Mutational analysis of a nanobody designed against a DUF6950 domain-containing protein

The starting design is a 117-residue nanobody that sits on its target, a DUF6950 domain-containing protein, by way of the CDR2 loop. All structures and outcomes described here are model predictions, and none is an experimental result.

Starting design: QVQLAESGGGLVQPGGSLRLSCSASGGLRGIEVVGWYRQAPGKQRELVASIINIGMTTTNYADSVKGRFTISRDNVEKRVYLEMNNLKPEDTAVYYCNAKRSGTDYWGQGTQVTVSS

Target: MIHKLKNWPGAFASALSHAQSKPFIWGENDCCLFACNCILAITGVDLARTFRGYNTANEATAHIAGYGGLYELVSAICREHGMPEIPPRQARRGDPVLFEGGFGLTLGICVGDKIVAPGRNSLSSYGILKGLHAWRIE

The predicted pose of the binder on its target:
Amino acid sequence: MIHKLKNWPGAFASALSHAQSKPFIWGENDCCLFACNCILAITGVDLARTFRGYNTANEATAHIAGYGGLYELVSAICREHGMPEIPPRQARRGDPVLFEGGFGLTLGICVGDKIVAPGRNSLSSYGILKGLHAWRIE
Amino acid sequence: QVQLAESGGGLVQPGGSLRLSCSASGGLRGIEVVGWYRQAPGKQRELVASIINIGMTTTNYADSVKGRFTISRDNVEKRVYLEMNNLKPEDTAVYYCNAKRSGTDYWGQGTQVTVSS
Repeated sequence: MIHKLKNWPGAFASALSHAQSKPFIWGENDCCLFACNCILAITGVDLARTFRGYNTANEATAHIAGYGGLYELVSAICREHGMPEIPPRQARRGDPVLFEGGFGLTLGICVGDKIVAPGRNSLSSYGILKGLHAWRIE
Repeated sequence: QVQLAESGGGLVQPGGSLRLSCSASGGLRGIEVVGWYRQAPGKQRELVASIINIGMTTTNYADSVKGRFTISRDNVEKRVYLEMNNLKPEDTAVYYCNAKRSGTDYWGQGTQVTVSS
């Protein structure tokens, strides 16, 4: 169902470059929306289409709570779009990875041997061994 | 399953300070929101302060305590704190620790704070 576009490596690189120095902003550049923006660039599919439009941490956490947690939210969205859960160490460039970071449970994107996600003022990176769950984009 | 235990309440004079502590059984891993609520006799329970830890750390305070209270969490000690300064009689209440994990709320038993001459 969902698949990588022909020019996905360049589109992904552009999305990362655009996000590189963006501050964390709930409803604009938070971990979920950053991940979804990368996936949009890679696939042309906006996984966040049904929940964009919030502006606060409270609104974001209400969406997450409605699914029973961040893992449950990501798992449900990924299942809906044919993205099977895989071991994090098998994640490839562009695959979403859920990990526990310094800011709590966080959704990021694999860039090879690392996971990237928004920090306060720029993208932060983490080793792939921090991954708890990952999903495959074919 | 999360079990919360508050400590640090007591009797203090106006202008005084207290530090409340909340321990979480099994630690703070996977807890998305922690907070302090209070309930005075005859009043509804109200939010005092909260920390959201999911993808980023965000703190919130009730207007009545801004500048006087500070919430913090210590992942190593597995505790959440509420530093209360310049206490007023209006702050008298039972203070409850709250945690949210996977959409579920957990509550402590509460600790009494009394601000009186």

Numbering is sequential along each chain and follows no antibody scheme. Binder Ile52 rests on target Ala57 and Thr61, and binder Ile54 on target Ile64 and Leu70. Binder Gly55 forms main-chain hydrogen bonds with target Phe103 and Leu105, while binder Met56 lies among target Phe24, Phe103, Gly119 and Arg120. Binder Thr58 meets target Trp26 and Ala57. All mutations are in the binder, and each round starts from the current lead.

Round 1 tests R29I+T58H. Arg29, in CDR1, has no stable contact, while Thr58 hydrogen-bonds to target Trp26 and touches target Ala57. Per the model, the pair probably enhances recognition of the target, and it becomes the current lead. Ile29 reaches target Glu100, and His58 stays on target Ala57 without the hydrogen bond. Binder Glu32 gains contact with target Gly69 and a hydrogen bond to the target Leu70 backbone, while binder Ile52 leaves target Thr61. Engaging CDR1 may help, but neither mutation can be credited alone.

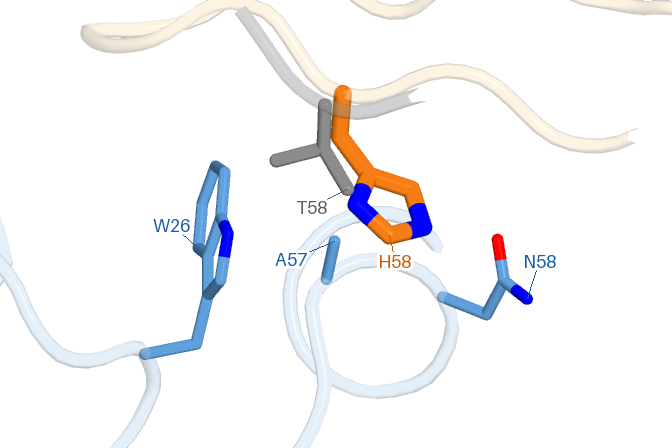
T58H beside target Trp26, Ala57 and Asn58, with the old side chain gray, the new one orange and target residues blue. Only one of the repeated predictions is pictured each time, with dashes for its possible hydrogen bonds; the text counts only contacts that most of the models share.

Round 2 introduces I29Y+G55M. Ile29 touches target Glu100, and Gly55 bonds to the backbone of target Phe103 and Leu105. Under these mutations, predicted affinity goes down. Tyr29 remains on target Glu100, and Met55 contacts target Phe24, Trp26, Asp30, Cys31, Cys32 and Leu70. However, the main-chain bonds to target Phe103 disappear, as do the new contacts of binder Glu32, suggesting that the added bulk shifts the loops.

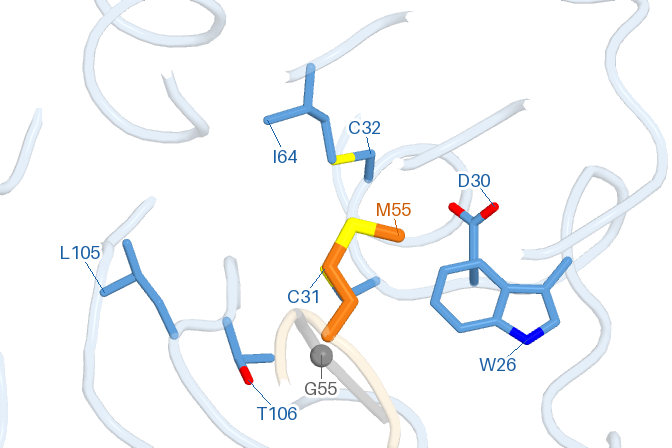
G55M with target Trp26, Asp30, Cys31, Cys32 and Leu105.

Round 3 makes M56Y. Met56 lies against target Phe24, Trp26, Phe103, Gly119 and Arg120. Built from the current lead, the variant is predicted to be much the weaker binder. The model cannot place it reliably. A flexible methionine probably fits this aromatic pocket better than a rigid ring does.

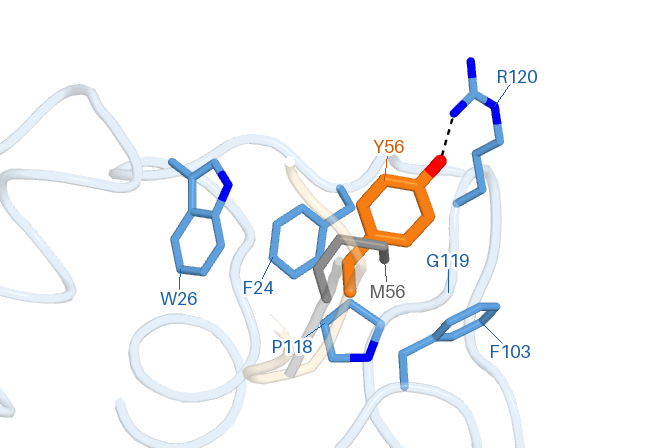
M56Y among target Phe24, Trp26, Phe103 and Arg120.

Round 4 examines G55T+T57V. Gly55 pairs with the target backbone, and Thr57 only grazes target Phe103. Once both mutations are in place, the nanobody is expected to bind far more loosely. No dependable pose emerges. As in round 2, a side chain at binder position 55 may disturb backbone pairing, although T57V could contribute.

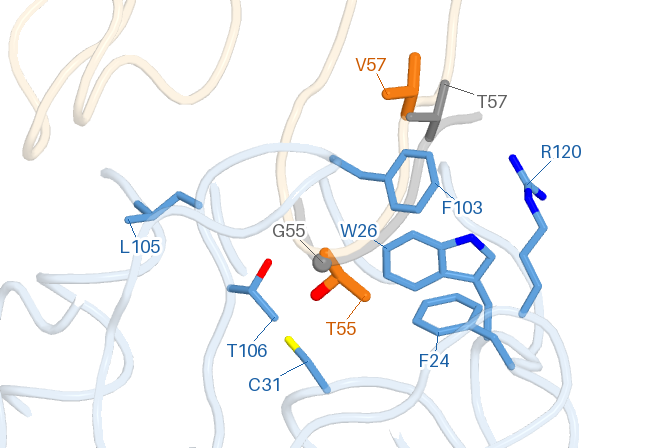
G55T+T57V with target Phe24, Trp26, Phe103 and Leu105.

Round 5 tests E32D+G103P. Glu32 touches target Gly69 and bonds to the target Leu70 backbone, while Gly103, in CDR3, makes a main-chain bond with target Gly68. Per the model, the pair probably impairs recognition severely, and the binding geometry becomes uncertain. Aspartate has a shorter reach, and proline restricts the backbone and lacks an amide hydrogen, so either could be responsible.

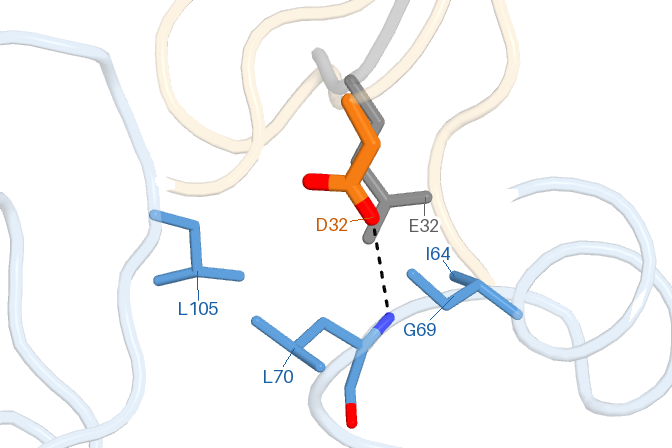
E32D near target Ile64, Gly69, Leu70 and Leu105.

Round 6 makes N53L. Asn53 only brushes target Phe103, Gly104 and Leu105. Under N53L, computed affinity goes up, and the variant becomes the current lead. Leu53 forms a main-chain bond with target Leu105, which binder Glu32 now also touches, and binder Arg73 bonds to the target Gly102 backbone. Binder Ile29, Ile54 and Gly55 lose their links to target Glu100, Leu70 and Phe103, respectively. Because its new bond uses the backbone, leucine probably acts by changing how the loop sits.

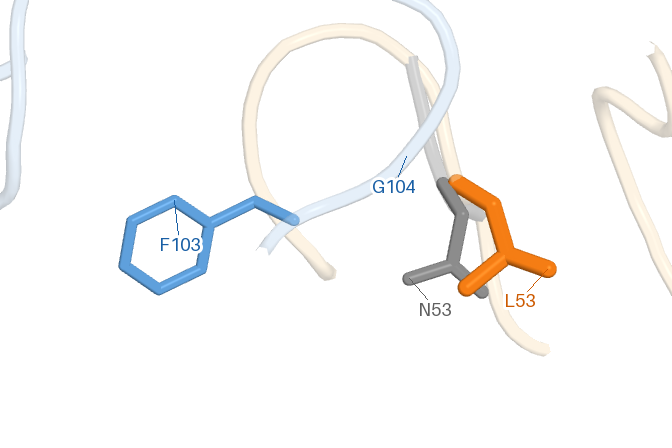
N53L beside target Phe103 and Gly104.

Round 7 introduces I54S, where Ile54 rests on target Ile64. The variant is predicted to be a far weaker binder than the current lead. Its placement is unresolved, but a small polar serine would plausibly leave this hydrophobic patch uncovered.

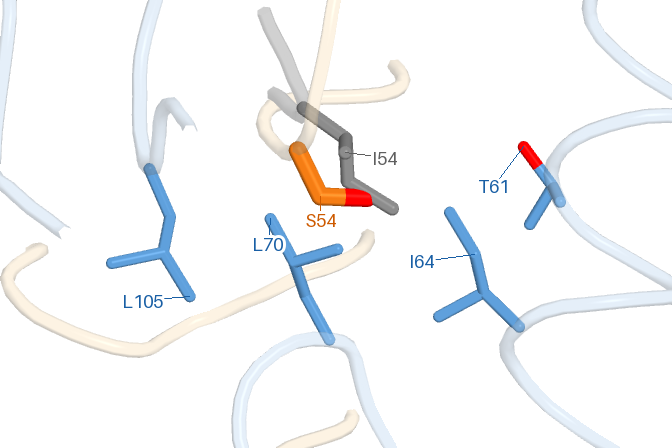
I54S, with the variant laid onto the earlier design's pose, near target Thr61, Ile64, Leu70 and Leu105.

Round 8 examines G30H+I52F. The Gly30 backbone bonds to target Glu100, and Ile52 touches target Ala57. With both mutations made, the nanobody is expected to bind much more loosely. The model settles on no clear arrangement, so crowding by either larger residue is only a conjecture.

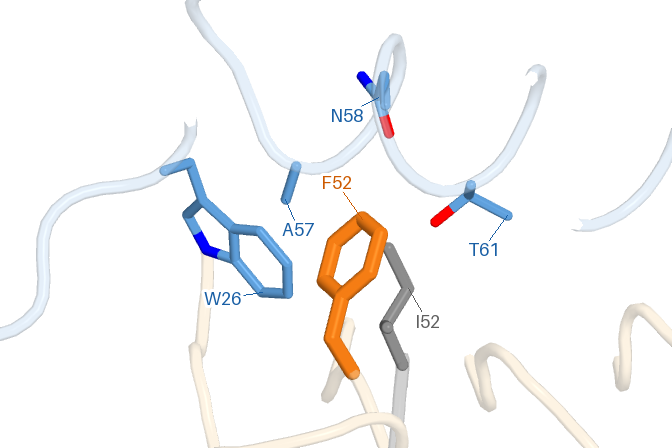
I52F with target Trp26, Ala57, Asn58 and Thr61.

Round 9 tests L28F+G30A. Leu28 grazes target Glu100, to which the Gly30 backbone bonds. Per the model, the pair probably enhances recognition, and it is carried forward. Phe28 and Ala30 keep those same contacts, and binder Ile29 returns to target Glu100. Alanine may steady CDR1, but the contacts explain little and the two effects are not separated.

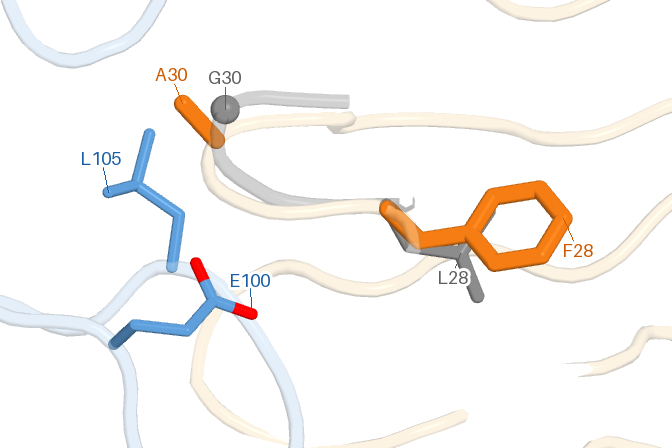
L28F+G30A near target Glu100 and Leu105.

Round 10 makes V33I+R101K. Val33 lightly touches target Thr61, and Arg101 has no persistent partner. Under this pair, predicted affinity holds about steady, and the current lead is kept. Neither new residue makes a lasting contact, consistent with conservative changes outside the core of the interface.

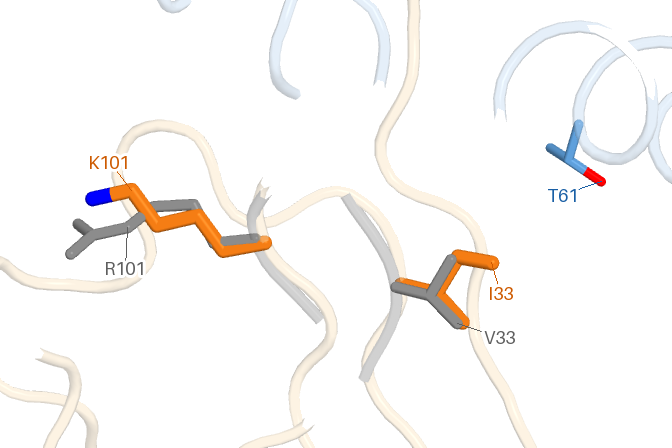
V33I+R101K with target Thr61.

Round 11 introduces M56Y+H58T. Met56 occupies the target's aromatic pocket, and His58 leans on target Ala57. The resulting variant is modelled as much the weaker binder. Tyr56 gains a hydrogen bond to target Arg120 but loses target Trp26 and Gly119, while Thr58 restores the bond to target Trp26. Given round 3, tyrosine is the likelier cause, and the added hydrogen bonds apparently cannot offset a poorer fit.

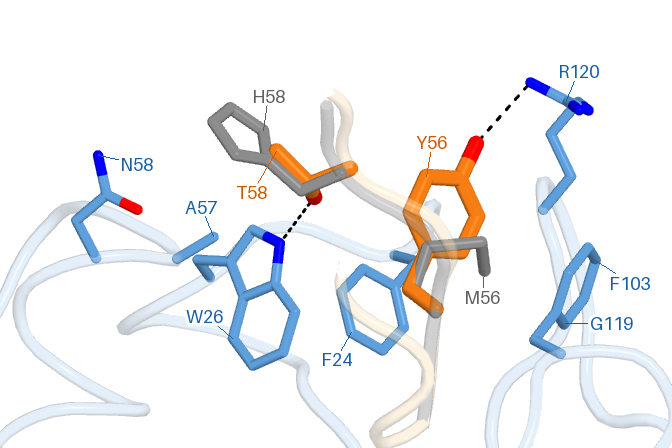
M56Y+H58T with target Phe24, Trp26, Ala57, Phe103 and Arg120.

Round 12 examines A30G+H58V. The Ala30 backbone bonds to target Glu100, and His58 contacts target Ala57. Once mutated, the nanobody is predicted to bind far more loosely. Gly30 keeps the bond, Val58 touches target Trp26 and Ala57, and binder Ile29 reaches target Leu132. However, binder Ile52, Met56 and Asn60 part from target Ala57, Gly119 and Asn58, respectively. A more flexible CDR1, a displaced CDR2 or both may account for the loss.

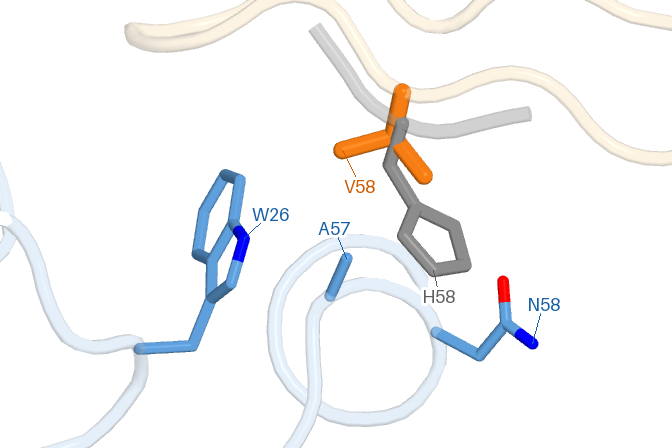
H58V beside target Trp26, Ala57 and Asn58.

Round 13 tests A30N+I54L. Ala30 has its backbone bond to target Glu100, and Ile54 lies on target Ile64. Per the model, the pair probably impairs recognition. Asn30 preserves the bond, and Leu54 spreads over target Thr61, Ile64 and Leu70, so the contacts do not explain the decline.

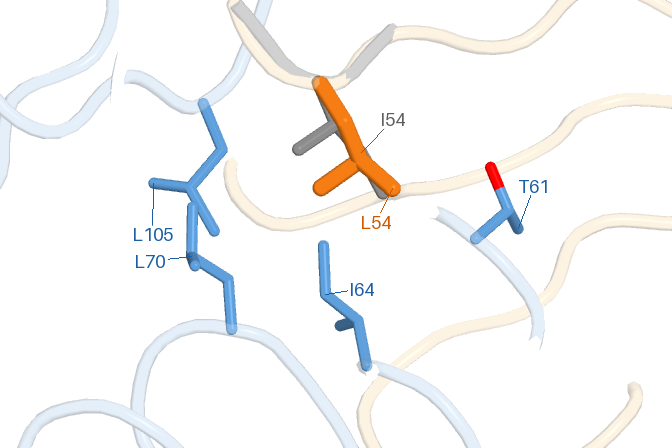
I54L among target Thr61, Ile64, Leu70 and Leu105.

Round 14 makes F28W+I52N. Phe28 skims target Glu100, and Ile52 at this stage covers target Ala57 and Thr61. Under these mutations, computed affinity falls sharply, and no reliable pose is found. Asparagine may forfeit nonpolar contact with the target helix, though the bulk of tryptophan could also matter.

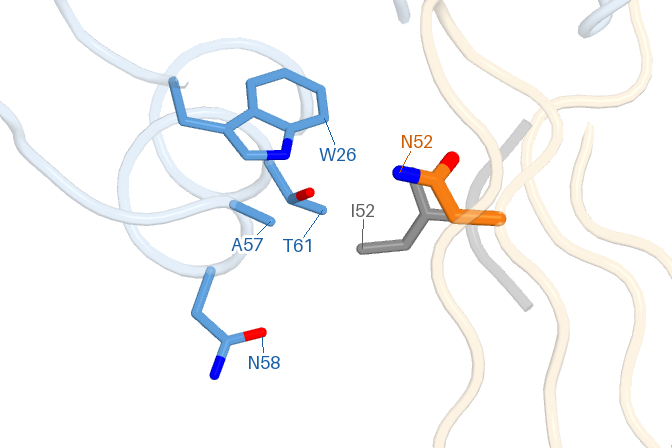
I52N with target Trp26, Ala57, Asn58 and Thr61.

Round 15 introduces V33I alone, where Val33 just reaches target Thr61. The variant is predicted to be neither clearly stronger nor weaker, and it is not retained. Ile33 has no stable contact. Together with round 10, this suggests that R101K is also roughly neutral.

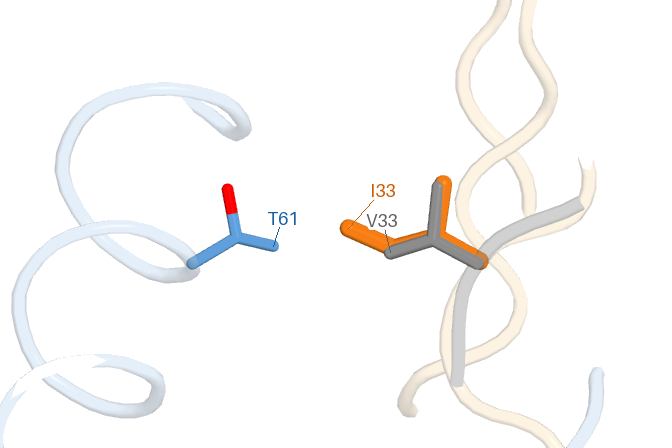
V33I near target Thr61.

Round 16 examines S102D in CDR3, where Ser102 hydrogen-bonds to target Glu72. With aspartate in place, the nanobody is expected to bind more loosely. Asp102 loses the bond and only brushes target Gly68 and Tyr71. Binder Glu32 no longer lies close to the like charge of target Glu72, but that relief seems insufficient. Repulsion between the new aspartate and this target glutamate is a likely cause.

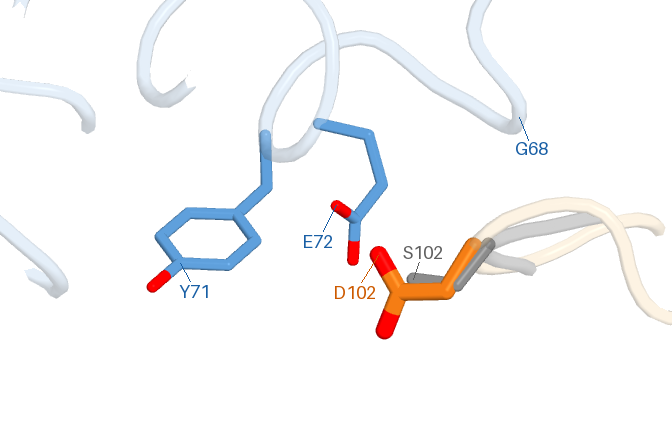
S102D beside target Gly68, Tyr71 and Glu72.

Round 17 tests F28Y+I29L. Phe28 grazes target Glu100, and Ile29 rests against it. Per the model, the pair probably impairs recognition greatly. Tyr28 now lies on target Glu100 while Leu29 disengages, and binder Ala30 replaces binder Glu32 against target Leu105. CDR1 appears to shift unfavorably, through either mutation or both.

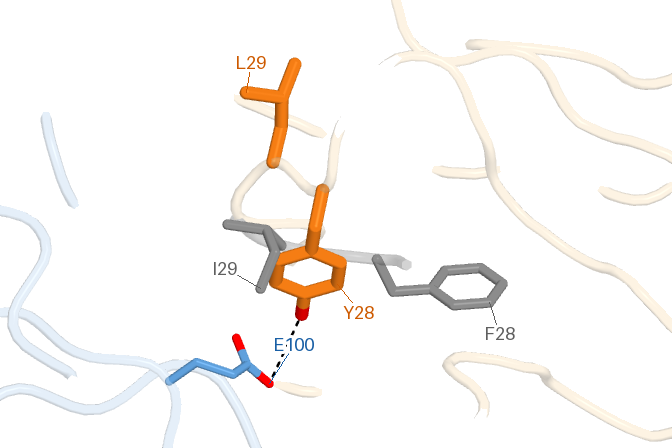
F28Y+I29L near target Glu100, with the old binder laid onto the new pose.

The best design is the round 9 variant, L28F+R29I+G30A+N53L+T58H relative to the start. It is predicted to bind far better than the starting design, and its interface is modelled with confidence.

Final design: QVQLAESGGGLVQPGGSLRLSCSASGGFIAIEVVGWYRQAPGKQRELVASIILIGMTHTNYADSVKGRFTISRDNVEKRVYLEMNNLKPEDTAVYYCNAKRSGTDYWGQGTQVTVSS

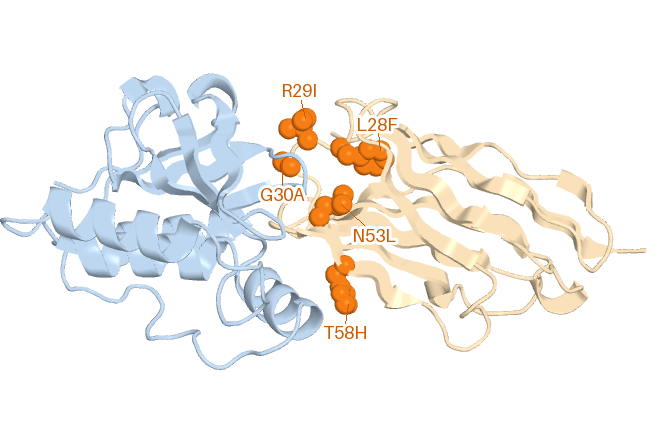
The whole final complex, with the target pale blue, the binder pale orange and side chains that differ from the start as orange spheres.

The predictions favor an interface centered on a largely hydrophobic CDR2. Flexible Met56 fills the pocket lined by target Phe24, Trp26 and Phe103, and aliphatic Ile52 and Ile54 of the binder cover target Ala57, Thr61 and Ile64. Binder Leu53 and Gly55 pair with the backbone of target Leu105, and binder His58 rests on target Ala57.

Around this center, the predictions favor binder Phe28, Ile29 and a small Ala30 near target Glu100, and a full-length Glu32 reaching the target Leu70 backbone. In CDR3, neutral Ser102 and Gly103 hydrogen-bond to target Glu72 and Gly68. In the framework, Arg73 forms a salt bridge with target Glu100, and Asn60 and Asn75 bond to target Asn58 and the Gly102 backbone. Binder positions 33 and 101 tolerate the conservative changes tried.

The clearest things to avoid in the binder are tyrosine at 56, serine at 54 and aspartate at 102, each predicted to weaken binding on its own. Side chains at 55, aromatic or polar replacements at 52, and the E32D+G103P and F28Y+I29L combinations also look unfavorable, although that evidence comes only from paired mutations.